Interviewer: What surface does the binder cover?

Designer: A mostly helical face of a DinB family protein from an unclassified Micromonospora, where a hydrophobic patch adjoins histidines, arginines and aromatic residues. All structures and binding effects here are computed, not measured.

Interviewer: The target sequence is: MDDLTEERFLDRWRPVRGRTFELLGWLTDRELEQCPASRVGHLWRQFRHLGRIECNYASALTSKEIKFGAPEITADGSSKADLLAYLARVDADVLVPAVRAANRTDTVTWPGEDPIPLAAHLERMVQHEVLHQGQLIVAVSLLDFEFPPGWRVAWGLPG

The starting 80-residue minibinder is: SLKHAAAVEIIKEAVRKFKGQLNNPTIRMALRNFAALLLFGNPDDADDDDDDDPDRNVEYSEEQERAADELLERALREAQ

Here is the predicted structure of the unmutated complex.
């Protein structure tokens, strides 16, 4: 992918993922073990799944077909340290290399759809991260945990 | 269903925690997205503790989004 197109995507992605890193770094291991509801599972699962799905989006840049299955790399465990390291590895070792190798004119095939432009595929990944951040706002609030300062400002949250 | 009724009660609790911020579109979208999660699960996740479904959708369908909107609207009315 040309440098300008890559730069525009990374300028879009990094602030969004940065908010994910801020919350994950803020929560304790004990807090990450809590479940806001049984169907949601432990909070740490949300962070692990962000990395797993990011791997699926990145793999599709090479294969030209999105498949939601085994990620290229998985977390070593469910601790805060494990998940921080995992998300950083996926960004640096999986996502960025795949973006750099892709052609900006490529398409990606999604189930039940005509192929979409590569830029639209990447925007779906960004929107997926934001969707989960919204879910995390509610989950953290239901558990009565505090938000980090950046989240309080970015989302207009109390405290 | 019991699952639906339980989801309404959970969203009512969440609505109460955001009292005074319910006209904030970011908060309302967060609540709606969480309602969808409660009703339909995470469309893009595999849960190690539950059965895998390799045919999971990444996004909620229009029908699922409408159901989440209706659940949120019900919770907003009942939490008043």
């Amino acid at each position: 992918m040309d440098d300008l197109t890559e730069e525009r995507f990374l300028d879009r992605w990094r602030p969004v993922r940065g908010r994910t890193f801020e919350l994950l770094g803020w929560l304790t291991d004990r807090e990450l073990e809590q479940c806001p509801a049984s169907r949601v599972g432990h909070l740490w699962r949300q962070f692990r799944h962000l990395g797993r799905i990011e791997c699926n989006y990145a793999s599709a840049l090479t294969s030209k077909e999105i498949k939601f299955g085994a990620p290229e790399i998985t977390a070593d465990g469910s601790s805060k340290a494990d998940l921080l390291a995992y998300l950083a590895r996926v960004d640096a070792d999986v996502l960025v290399p795949a973006v750099r190798a892709a052609n900006r004119t490529d398409t990606v095939t999604w189930p039940g759809e005509d192929p979409i432009p590569l830029a639209a595929h990447l925007e779906r990944m960004v929107q997926h991260e934001v969707l989960h951040q919204g879910q995390l706002i509610v989950a953290v609030s239901l558990l009565d945990f505090e938000f980090p300062p950046g989240w309080r400002v970015a989302w207009g949250l109390p405290g | 269903s019991l699952k639906h009724a339980a989801a309404v009660e959970i969203i009512k609790e969440a609505v109460r925690k955001f009292k005074g911020q319910l006209n904030n579109p970011t908060i309302r979208m967060a609540l709606r997205n969480f309602a969808a999660l409660l009703l339909f699960g995470n469309p893009d996740d595999a849960d190690d503790d539950d059965d895998d479904d390799p045919d999971r959708n990444v996004e909620y369908s229009e029908e699922q989004e409408r159901a989440a909107d209706e659940l949120l609207e019900r919770a907003l009315r009942e939490a008043q």

How do they meet?

Designer: Two binder helices cover the target's Val138 and Leu142, and an acidic loop runs past its His49 and His128. Edits are always in the binder, and the partners they touch are the target's. Each round edits the template, the best design so far.

Interviewer: We begin with Phe40Tyr/Asn42His/Ala46Val. In the loop, Asn42 hydrogen-bonds to His132 and Ala46 grazes Arg48, while Phe40 brushes Arg39.

Designer: Predicted affinity holds steady, so the template stays. His42 packs on His132, perhaps compensating for the lost bond. Tyr40 remains marginal and Val46 has no stable partner.

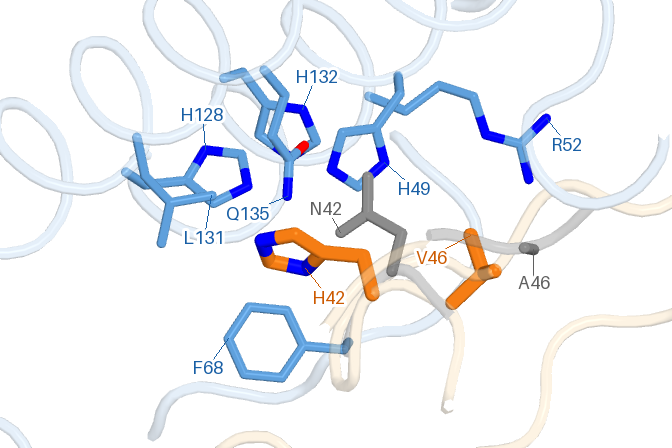
Asn42His and Ala46Val near the target's His49 and His132, with old side chains gray, new ones orange and target residues blue. The close-ups each come from a single predicted structure, whose polar contacts are dashed; only those that persist from model to model count as bonds in the text.

Interviewer: And Phe34Tyr/Ala46Glu/Asp47Glu? Phe34, on the second helix, packs against Pro36, Val40, Gln135, Val138, Ala139 and Leu142. Asp47 forms a salt bridge with Arg45.

Designer: Predicted affinity falls. Glu46 takes over the bridge from position 47, but Tyr34 loses Pro36 and Val40. Its hydroxyl may suit this greasy pocket poorly.

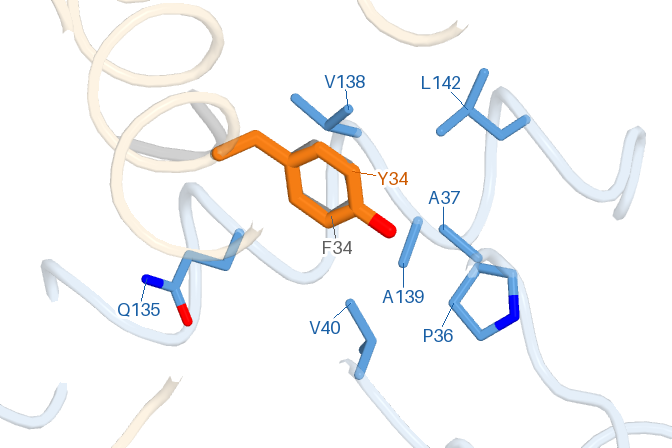
Phe34Tyr among the target's Pro36, Val40 and Val138.

Interviewer: What about Lys3Arg/Ala46Pro/Val58Trp? Lys3, on the first helix, lies against Arg39, Ala46 skims Arg48, and the loop's Val58 touches Phe68 and Trp110.

Designer: Predicted affinity rises, and this becomes the template. Trp58 hydrogen-bonds to Tyr57 and packs on Trp110, His128 and Leu131. That broader coverage may help, though Arg3, still beside a like charge, and Pro46, without steady contact, could contribute.

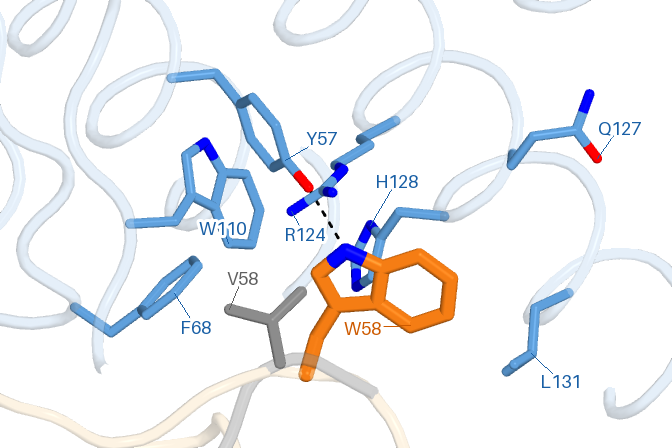
Val58Trp beside the target's Tyr57, Trp110, His128 and Leu131.

Interviewer: Take Glu13Lys/Phe34Val/Leu38Met. The first helix's Glu13 rests on Leu142, Phe34 fills its pocket, and Leu38's backbone hydrogen-bonds to Arg39.

Designer: Predicted affinity decreases. Val34 keeps only Gln135 and Val138, probably being too small for the pocket. Met38 trades the bond for packing on Ala37, and Lys13 stays on Leu142.

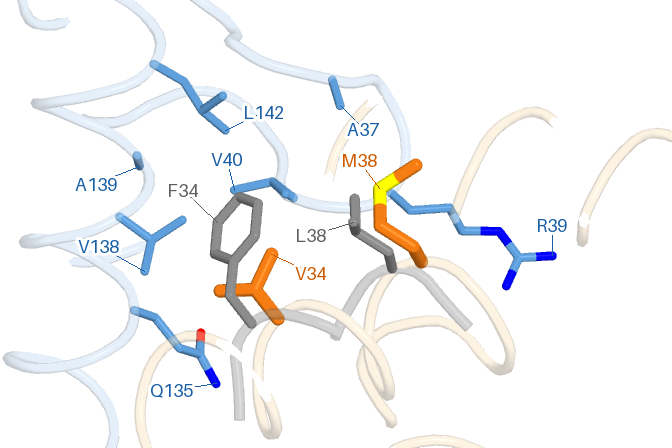
Phe34Val and Leu38Met near the target's Ala37, Gln135 and Val138.

Interviewer: Asn24Asp/Pro46Ala/Trp58Pro changes loop residues. Asn24 grazes Trp155, Pro46 has no partner, and Trp58 lies against Trp110 and its neighbours.

Designer: There's little change in predicted affinity, so the template stands. Pro58 finds Ile53, Phe68 and His128, suggesting a large ring is optional here. Asp24 and Ala46 make almost no contact.

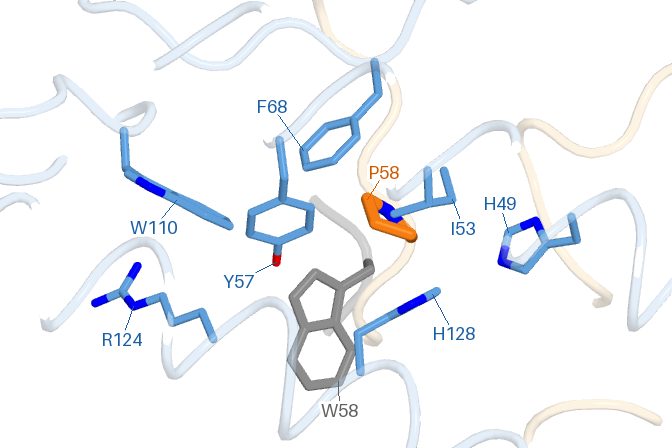
Trp58Pro with the target's Ile53, Phe68 and His128.

Interviewer: How about Arg3Ile/Ile10Leu, on the first helix? Arg3 packs on Arg39, and Ile10 on Leu142.

Designer: Predicted affinity falls. Leu10 keeps its contact, but Ile3 hardly reaches Arg39. A long side chain's packing may outweigh the charge repulsion.

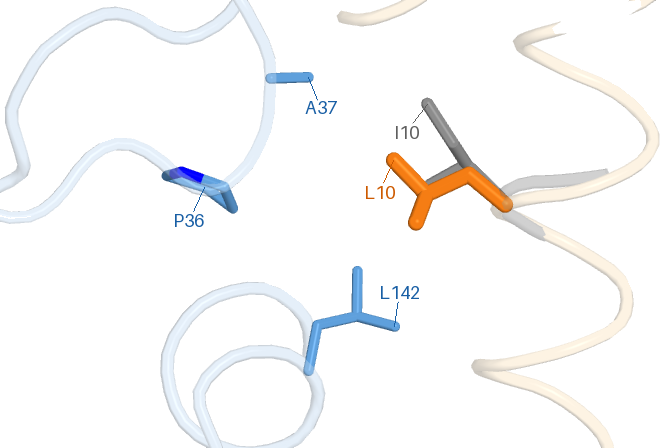
Ile10Leu near the target's Leu142.

Interviewer: In Glu13Val/Leu39Arg, Glu13 starts on Leu142, and the binder's Leu39 skims the target's Arg39.

Designer: The pair decreases predicted affinity. Contacts stay alike and don't explain it, though valine is generally a poor helix former.

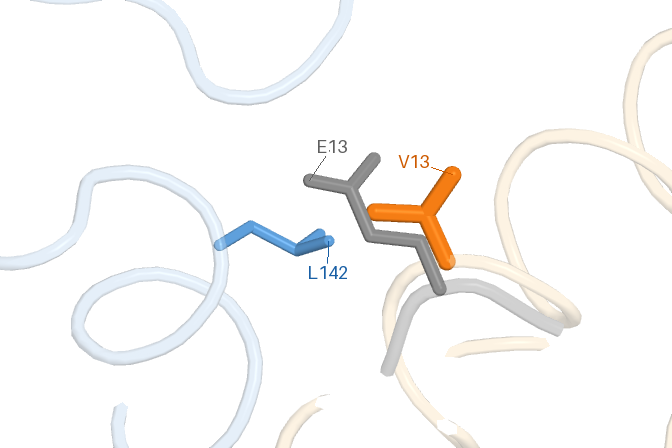
Glu13Val beside the target's Leu142.

Interviewer: Then Glu13Asp/Trp58Phe, replacing the residues on Leu142 and on Tyr57, Trp110, His128 and Leu131?

Designer: Predicted affinity falls. The shorter Asp13 scarcely reaches Leu142, and Phe58 has no lasting contact. Either loss could be responsible.

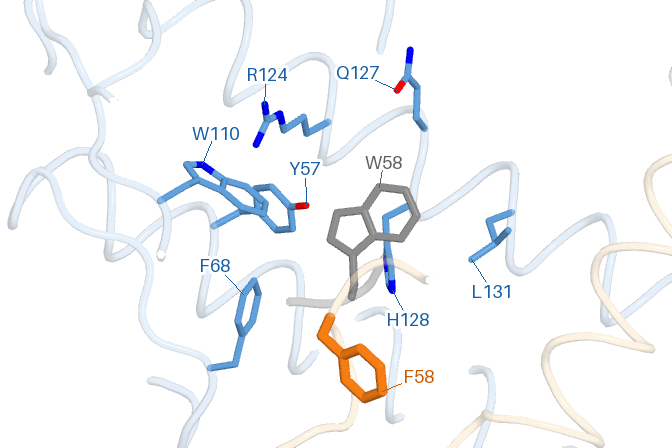
Trp58Phe near the target's Tyr57, Trp110 and His128.

Interviewer: Consider Ala30Val/Phe34Tyr, on the second helix. Ala30 sits against Gly134, near Phe34's pocket.

Designer: Predicted affinity decreases. Val30 adds Ile137, but Tyr34 loses Pro36, Val40 and Ala139, and the binder's Asn33 loses its backbone bond to Gln135. Extra bulk may unseat the helix.

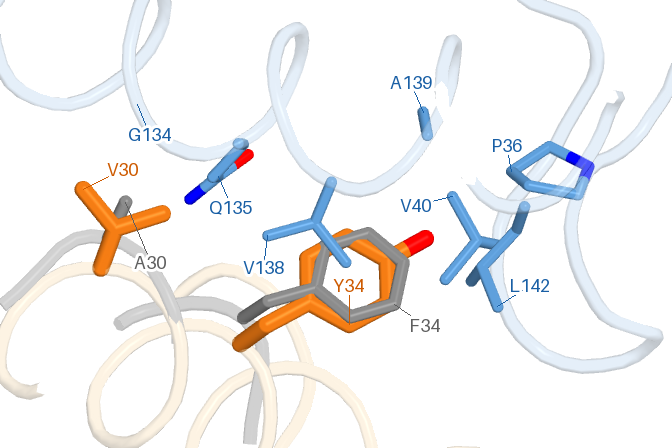
Ala30Val and Phe34Tyr by the target's Gly134, Gln135 and Val138.

Interviewer: What does Ala14Pro/Leu37Thr do? Ala14 packs on Leu142, and Leu37 on Val40 and Gln135.

Designer: Predicted affinity falls sharply. The shorter, polar Thr37 only brushes its partners. Pro14 touches Val138 and Leu142, but proline lacks a backbone hydrogen-bond donor and probably distorts the first helix.

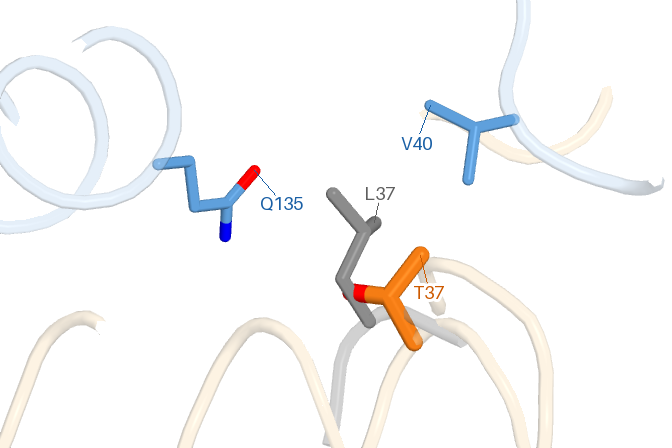
Leu37Thr beside the target's Val40 and Gln135.

Interviewer: Glu13His/Leu38Gln alters the residue on Leu142 and the one whose backbone bonds to Arg39.

Designer: There's a large decrease in predicted affinity. His13 keeps its contact, but Gln38 loses the bond, and the binder's Arg3 and Leu37 leave Arg39 and Gln135, respectively. This edge of the interface seems to loosen.

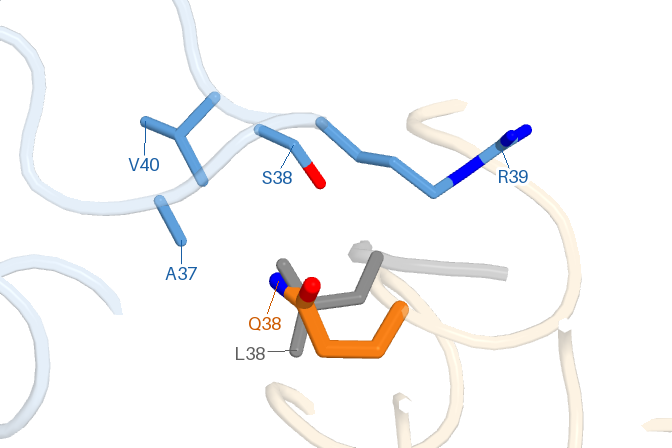
Leu38Gln near the target's Ala37, Ser38, Arg39 and Val40.

Interviewer: And Leu38Gln/Asp47Lys? Leu38 has that same bond, while Asp47 now just grazes Arg45, Arg48 and Arg52.

Designer: Predicted affinity falls. Gln38 keeps the bond here, so glutamine needn't break it. Lys47 finds no partner, plausibly repelled by the arginines.

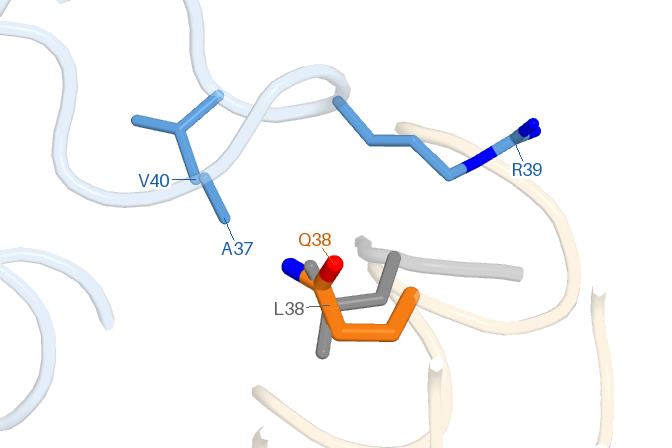
Leu38Gln beside the target's Arg39.

Interviewer: What of Leu31Phe/Phe34Leu? Both original residues pack on Val138, with Phe34 spanning the pocket.

Designer: Predicted affinity decreases steeply. No reliable bound arrangement emerges, so contacts can't explain it. Moving the ring along the helix may spoil the fit.

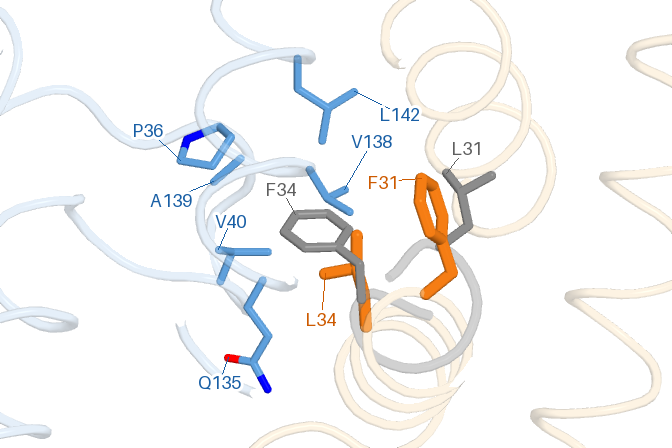
Leu31Phe and Phe34Leu with the target's Val138 and Leu142.

Interviewer: Now Glu13Lys/Leu39Ile, where Glu13 touches Leu142 and Leu39 brushes the target's Arg39.

Designer: Predicted affinity is about level, and the template stays. Both contacts persist. Position 13 apparently tolerates charge reversal, perhaps because it packs through its carbon chain.

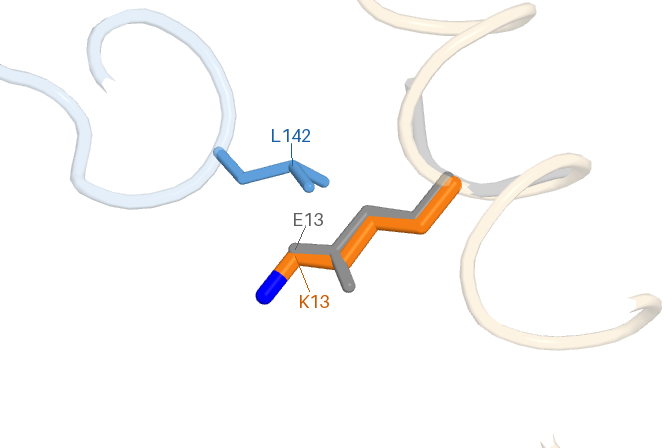
Glu13Lys against the target's Leu142.

Interviewer: Gln21Tyr/Glu59Phe is in the loops. Gln21 skims Gly156, Leu157 and Pro158, and Glu59 has no steady partner.

Designer: Predicted affinity increases, making this the template. Tyr21 packs on Pro158, and Phe59 on Gln127 and Leu131. Both rings probably bury additional surface, though their effects can't be separated.

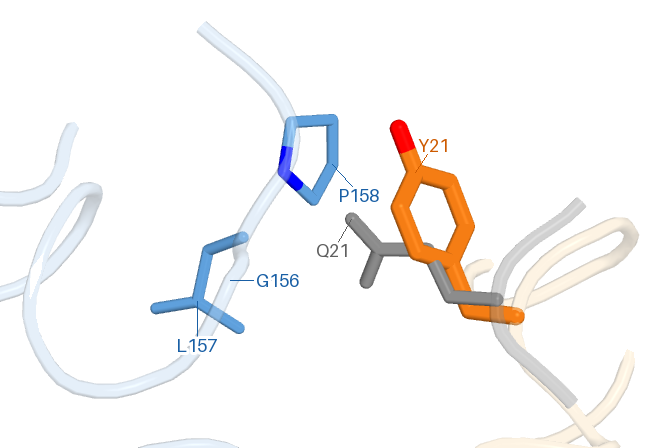
Gln21Tyr by the target's Gly156, Leu157 and Pro158.

Interviewer: How does Asp50Ser/Asp51Arg fare in the acidic loop? Asp50 has no stable contact, and Asp51 grazes Arg52.

Designer: Predicted affinity barely moves, so neither is kept. Ser50 hydrogen-bonds to Arg39, and Arg51 finds nothing. Exposed bonds may gain little over bonds to water.

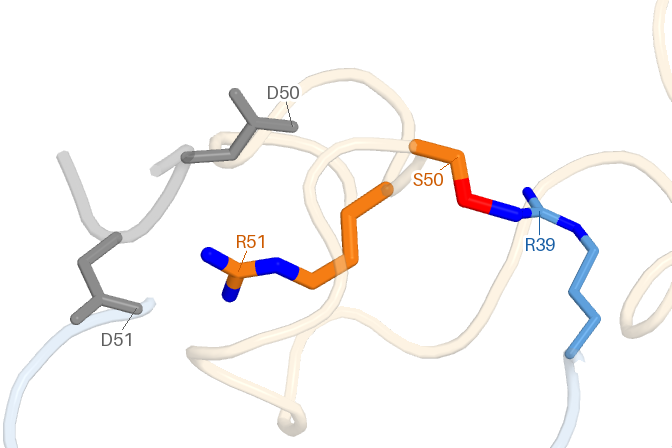
Asp50Ser and Asp51Arg near the target's Arg39, with the old binder overlaid on the new pose.

Interviewer: And Asp47Glu/Trp58Ala? Asp47 currently lacks a partner, while Trp58 packs on Tyr57, Phe68, Trp110, Arg124, Gln127 and His128.

Designer: Predicted affinity rises, and the template takes both. Glu47 forms salt bridges with Arg48 and Arg52, which it didn't do in round two, so context seems to matter. Ala58 keeps Tyr57, Phe68 and Trp110, perhaps leaving room for the binder's Phe59.

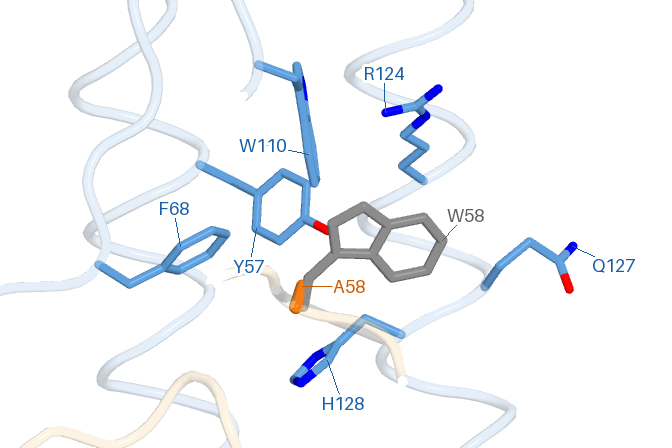
Trp58Ala beside the target's Tyr57, Phe68 and Trp110.

Interviewer: What about Phe18Leu/Met29Phe? Phe18, on the first helix, covers Ile137, Val138 and Ser141. Met29 makes no steady contact.

Designer: Predicted affinity is essentially unchanged, as is the template. Leu18 retains only Ser141, and Phe29 has no partner. New contacts nearby, including the binder's Ile10 on Leu142, may compensate.

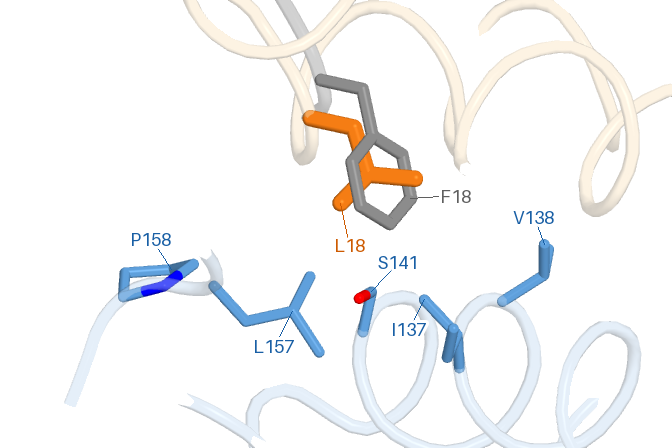
Phe18Leu near the target's Ile137, Val138 and Ser141.

Interviewer: Which design is best overall?

Designer: Round seventeen's, carrying Lys3Arg/Gln21Tyr/Ala46Pro/Asp47Glu/Val58Ala/Glu59Phe. Its predicted affinity rises far above the start's, with a confidently modelled interface.

Its sequence is: SLRHAAAVEIIKEAVRKFKGYLNNPTIRMALRNFAALLLFGNPDDPEDDDDDDPDRNAFYSEEQERAADELLERALREAQ

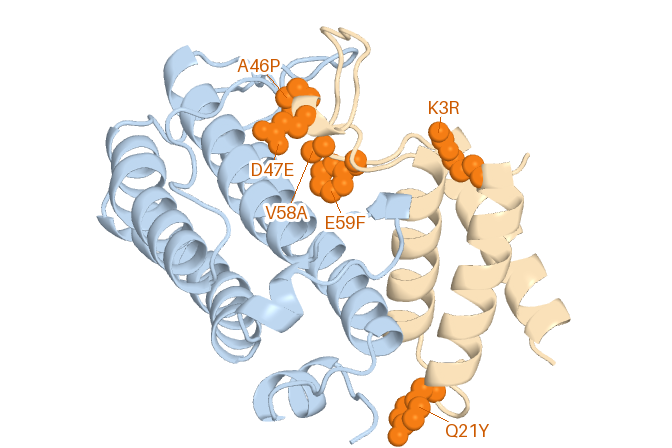
The final complex, with the target pale blue, the binder pale orange and changed side chains as orange spheres.

Interviewer: So what does this target want?

Designer: The predictions favor Phe34 in the pocket around the target's Val40, Val138 and Leu142, supported by Leu31, Leu37 and small residues at binder positions 14 and 30. They favor Leu38 with its backbone bonded to Arg39, and long side chains at 3 and 13. In the loops, they favor aromatic rings at 21 and 59, against Pro158 and Leu131, and glutamate at 47 facing Arg48 and Arg52. Position 58 can be small alongside Phe59.

Since edits came in groups, individual credit is uncertain, but the predictions argue against replacing Phe34, putting proline in the first helix, introducing polar side chains at 37 or 38, or placing lysine at 47 beside the target's arginines.